Minibinder variants against a CpXC domain-containing protein

The target is a CpXC domain-containing protein from Methylophaga sp.

Target sequence: MPMLRLSTDIKKCSNCSCLLDNREMERGSLILTRWTDGKTNHSLANISGDIRHDFLVKCPQCLYLVWFNQLQPIESINSFTSVQDPLKHSTAFSIPKFDDYIDELKSGRINVENEQALRKVAWWAGNDARRDREVNIRMLGDEIENLHTLAAMIDVSIVHDRLTKVEIKRELGLFDEAEHLISESFQYKHLERNKLFIQTLIQKQDHHVQAYPFIKFE

Starting binder sequence: MRKNEKAFKKMVKKFKKMYLELKESGEIQSEDNAVIFMALVTEISKKQFSIEETHEILDIMFEFVEENQ

All structures and binding effects described here are computed predictions, and none are measured.

1. The first candidate changes D to Q at position 59, in the binder's third helix. D59 lies against target Y188 and K189 and hydrogen-bonds to the backbone of K189 and H190. With this change, the complex is predicted to be far less stable. No reliable binding geometry emerges, suggesting that the longer, neutral amide cannot reproduce the short carboxylate's backbone bonds.

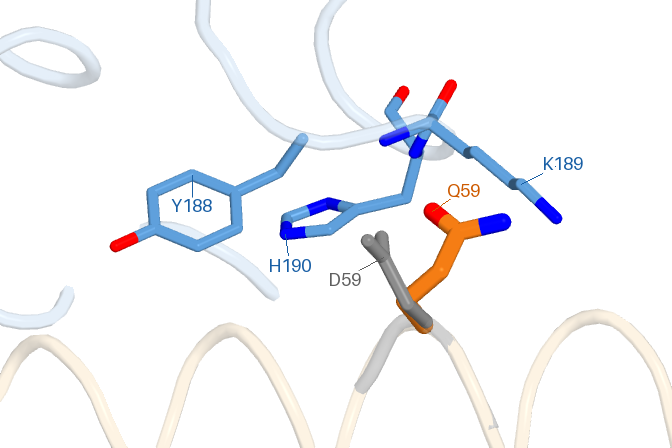
D to Q at position 59, overlaid on the earlier pose near Y188, K189 and H190, with the old side chain gray, the new one orange and target residues blue. These views use one predicted model apiece and draw its polar contacts as dashes; the text follows the consensus of the predictions, so the two can differ.

2. K changes to Y at position 46, in the second helix, where the lysine hydrogen-bonds to the backbone of target N46. The variant is expected to bind about as well as the starting design, which is kept. The tyrosine meets target I47, S48 and G49 and bonds to the S48 backbone, while binder T42 reaches I47. The new contacts may simply offset the lost bond.

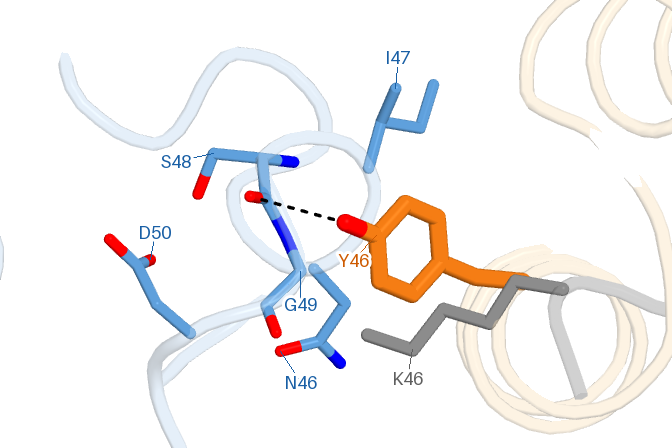
K to Y at position 46, beside target residues N46 to D50.

3. Q changes to S at position 69, the binder's last residue, which rests against target K216. The modelled interface is plausibly more stable, and this candidate becomes the working design. S69 touches target F217, and binder E31 trades its F217 contact for a hydrogen bond to the I215 backbone. A smaller side chain may let the target's tail settle more closely.

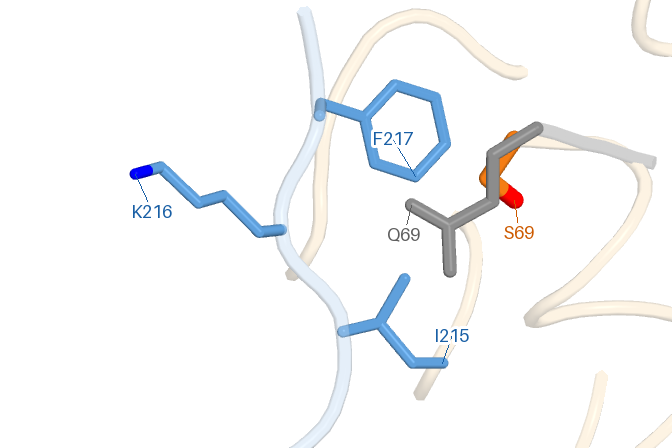
Q to S at position 69, with target I215, K216 and F217.

4. D changes to K at position 59, replacing the carboxylate bonded to the backbone of target K189 and H190. Per the model, this probably lowers affinity sharply. The binder has no dependable placement. Lysine cannot accept hydrogen bonds, and since neutral glutamine also fares badly, loss of the aspartate's fit is a likelier cause than positive charge alone.

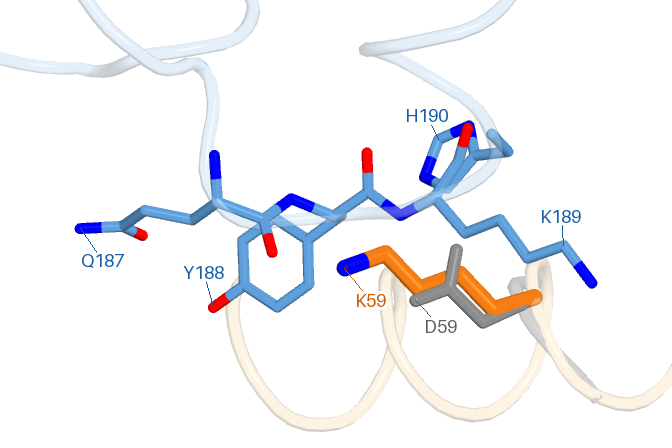
D to K at position 59, overlaid on the earlier pose near target Q187 to H190.

5. This candidate changes S to F at position 30 and H to F at position 55. Loop residue S30 only grazes target F217. H55, in the third helix, sits among target I47, H160, Y188 and L191 and hydrogen-bonds to H160 and H190. Assuming the binder acquires both changes, the predicted complex is much less stable. Its arrangement is uncertain. Phenylalanine cannot make the histidine's bonds, a likely cause, though position 30 may contribute.

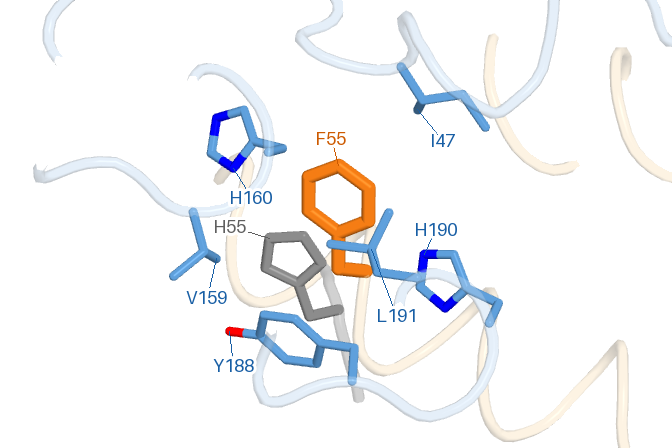
H to F at position 55, among target I47, H160, Y188, H190 and L191.

6. I changes to W at position 44, D to L at 59 and E to D at 63. I44 has no persistent target contact, D59 bonds to the backbone of target K189 and H190, and E63 brushes K189. The variant is predicted to be far less able to bind. No trustworthy complex results. Losing D59 could suffice, given the earlier single changes, so little can be inferred about the other positions.

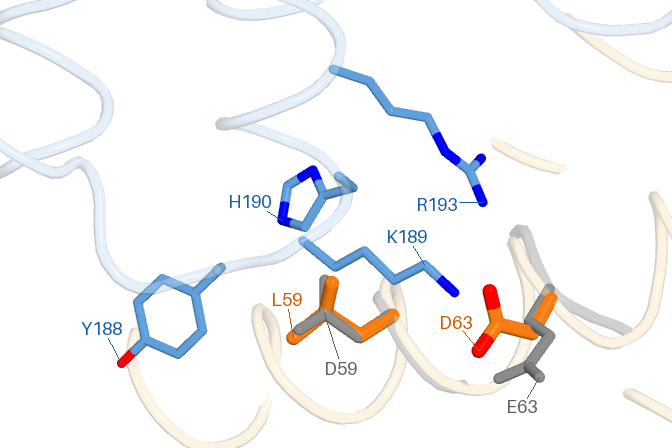
D to L at position 59 and E to D at 63, overlaid on the earlier pose near target Y188, K189, H190 and R193.

7. E changes to S at position 31, in the second helix, where the glutamate touches target I215 and bonds to its backbone. The computed interface is plausibly as stable as before, and the working design stands. The binder shifts, leaving S31 in faint contact with target F214, I215 and F217. The glutamate's bond thus appears dispensable.

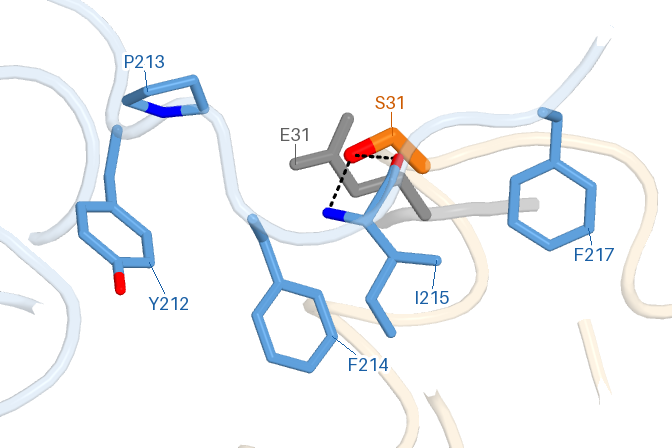
E to S at position 31, near target Y212, F214, I215 and F217.

8. E changes to A at position 27, S to N at 30 and E to K at 52. Loop residue E27 forms a salt bridge with target R5, while S30 and E52 lightly touch target F217 and Y188, respectively. The model indicates a large probable drop in affinity. It cannot place the binder reliably. The lost salt bridge or the charge reversal could be responsible, but neither is isolated.

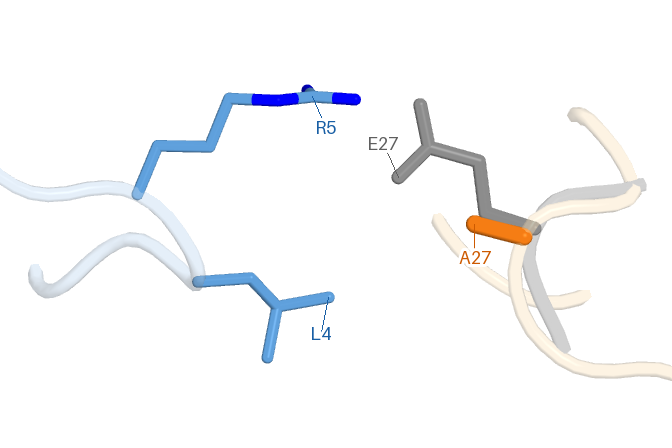
E to A at position 27, overlaid on the earlier pose beside target L4 and R5.

9. L changes to K at position 40, a second-helix residue in contact with target L4 and L32. With lysine there, the complex is expected to be about as stable as before, and the change is not kept. K40 retains only the L4 contact. Its long hydrocarbon stem may partly stand in for leucine.

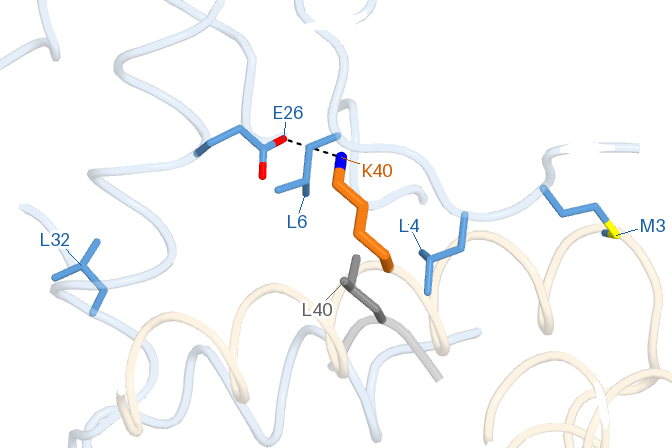
L to K at position 40, with target M3, L4, L6 and L32.

10. V changes to A at position 35, E to K at 52 and H to Y at 55. V35 rests on target D37, E52 skims Y188, and H55 bonds to target H160 and H190. This variant is predicted to leave the binder much less able to bind. No well-defined complex emerges. Tyrosine may be too large for the histidine's site, although K52 also appears in candidate 8 and V35 is shortened too.

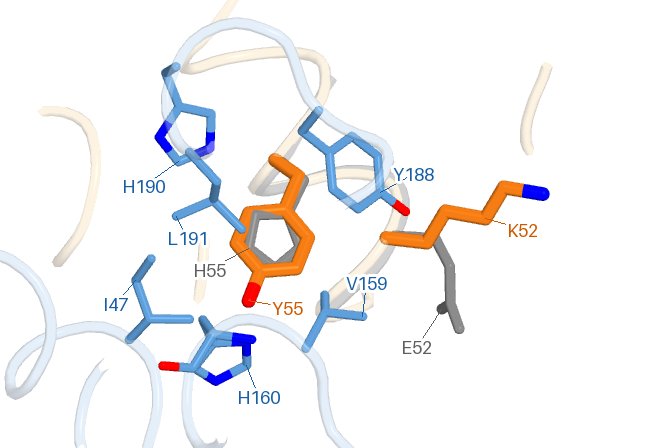
H to Y at position 55 and E to K at 52, overlaid on the earlier pose near target I47, H160, Y188 and H190.

11. I changes to P at position 51, early in the third helix, where the isoleucine just reaches target H160. The modelled interface is plausibly less stable. P51 makes no lasting target contact. So small a loss hardly explains the result, and proline may also disturb the helix that carries H55 and D59.

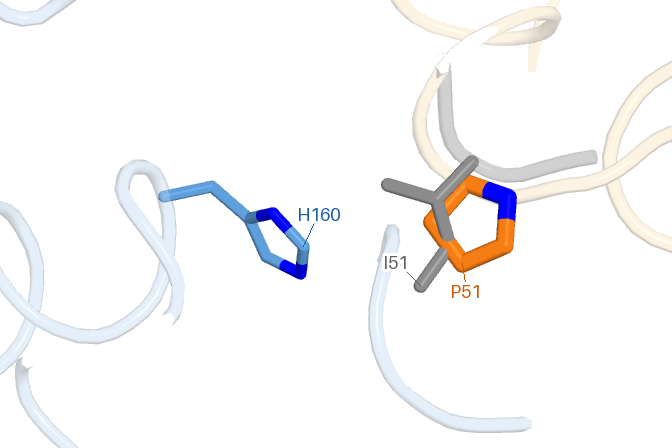
I to P at position 51, beside target H160.

12. F changes to K at position 62, removing a third-helix ring that lies against target H190. Per the model, affinity probably falls steeply. The binder's position becomes uncertain. A flexible, charged chain likely covers H190 poorly and may be repelled by nearby target K189 and R193.

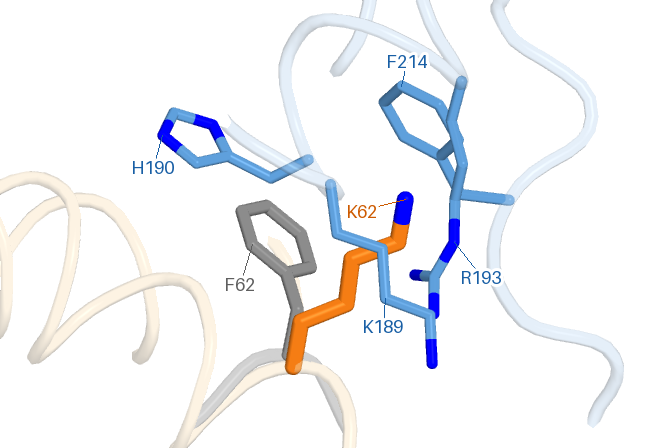
F to K at position 62, overlaid on the earlier pose near target K189, H190, R193 and F214.

13. E changes to Y at position 56, L to M at 58 and E to R at 66. E56 grazes target Y188, L58 contacts H190, and E66 forms a salt bridge with R193. Assuming all three changes, the predicted complex is less stable. Y56 lies against target Y188, M58 adds A45, and R66 bonds to the F214 backbone but sits near the like-charged R193. The binder shifts, its F62 gaining target I215 and its E31 losing the backbone bond. Repulsion may outweigh the added contacts, though no change is isolated.

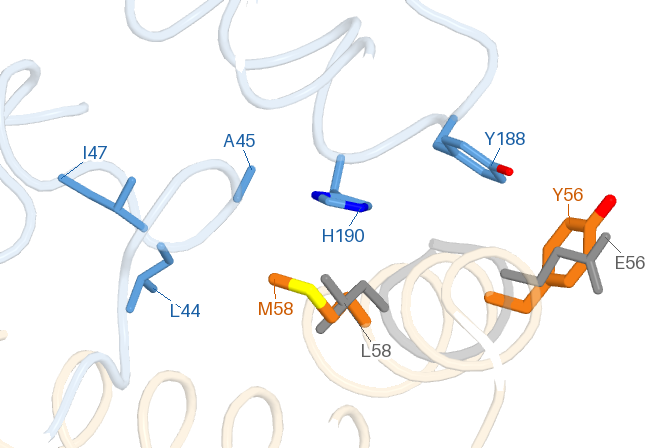
L to M at position 58 and E to Y at 56, with target A45, I47, Y188 and H190.

14. E changes to T at position 31 and F to Y at 62. E31 touches and bonds to target I215, and F62 lies against target H190. The variant is expected to bind better and becomes the working design. T31 preserves both I215 interactions, Y62 extends to target R193 and I215, and binder E66 gains target F214. Keeping a ring while adding a polar tip may suit the site beside R193, but either change could supply the gain.

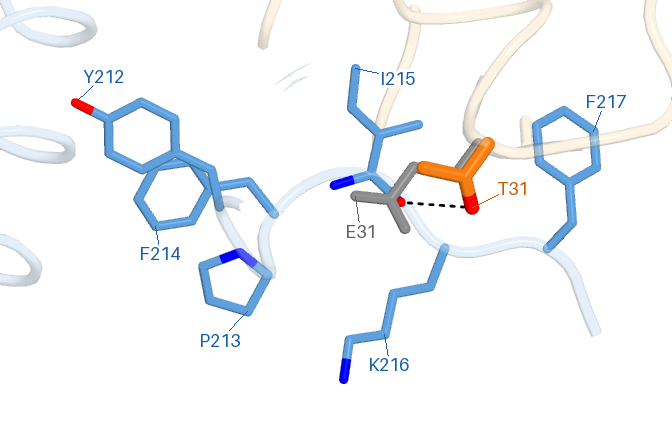
E to T at position 31, along target residues Y212 to F217.

15. S changes to N at position 30, V to W at 35 and L to W at 40. S30 brushes target F217, V35 contacts D37 and G38, and L40 contacts L4. The computed interface is plausibly more stable, and all three changes are carried forward. N30 remains marginal, W35 adds target Y212 and I215, and W40 lies against target I31 instead of L4. Binder T42 gains target N46 and I47, T54 gains I47, and A39 loses T36. The large rings probably cover more surface, though their separate effects are unknown.

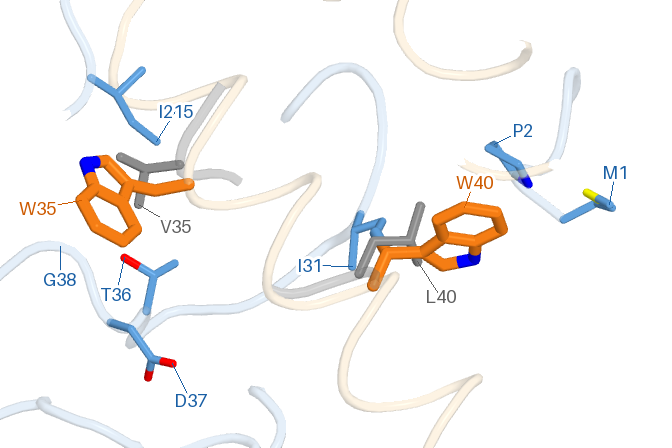
V to W at position 35 and L to W at 40, with target I31, D37, G38 and I215.

16. E changes to L at positions 63 and 66. E63 lightly touches target K189, while E66 pairs with R193 and contacts F214. The model suggests that this probably lowers affinity. L63 has no stable contact, and L66 meets target F214 and I215 without the salt bridge. Binder W40 gains target L4, but W35 loses Y212 and T54 loses I47. As in candidate 13, removing an acid beside R193 is a plausible cost.

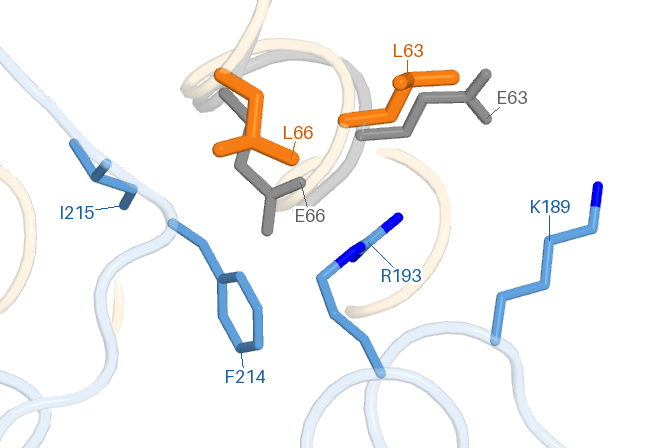
E to L at positions 66 and 63, near target K189, R193, F214 and I215.

17. A changes to Y at position 39, H to K at 55 and Y to W at 62. A39 skims target N46, H55 bonds to H160 and H190, and Y62 contacts H190 and R193. With these changes, the complex is predicted to be far less stable. No credible arrangement emerges. Loss of the histidine's fit is again a likely cause, although either larger ring could also crowd the interface.

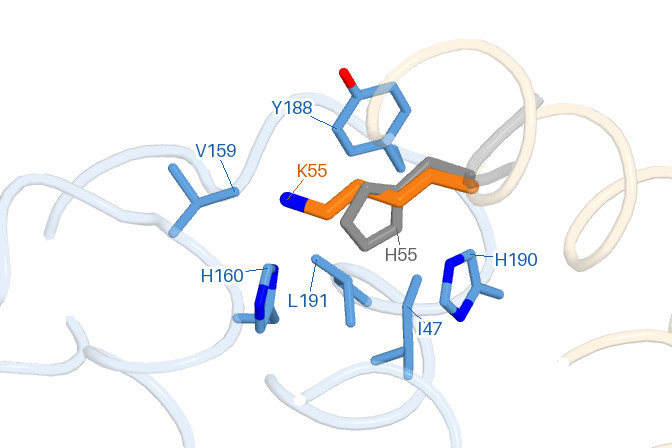
H to K at position 55, overlaid on the earlier pose among target I47, H160, Y188, H190 and L191.

The best design is candidate 15, which carries N30, T31, W35, W40, Y62 and S69. It is predicted to bind far better than the starting design, with a confidently modelled interface.

Final binder sequence: MRKNEKAFKKMVKKFKKMYLELKESGEIQNTDNAWIFMAWVTEISKKQFSIEETHEILDIMYEFVEENS

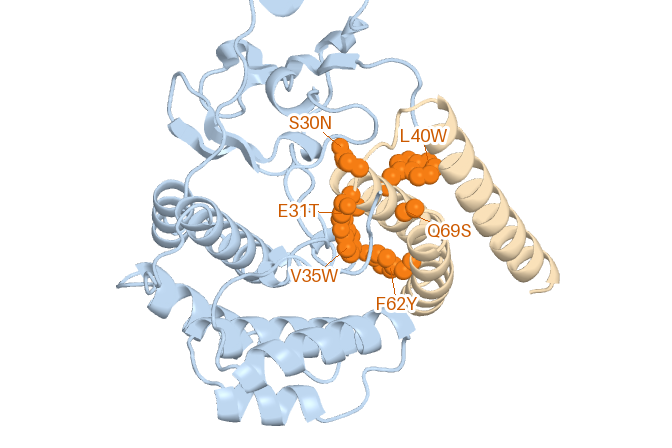
The final complex, with the target pale blue, the binder pale orange and side chains that differ from the start as orange spheres.

The predictions favor a third helix anchored on target Y188 to R193. Binder position 59 needs a short carboxylate for the K189 and H190 backbone, and position 62 an aromatic ring, F or Y, against H190. Histidine is favored at 55, between target H160 and H190, and glutamate at 66, opposite R193, although both are only ever replaced alongside other changes.

Elsewhere, the predictions favor serine at binder position 69 beside target F217, and a design with threonine at 31 and tryptophans at 35 and 40, covering target I215, the D37 and G38 loop, and I31. Positions 31, 40 and 46 each tolerate a chemically different side chain. The changes to avoid are replacement of D59 or H55, lysine at 62, proline at 51 and loss of the negative charge at 66.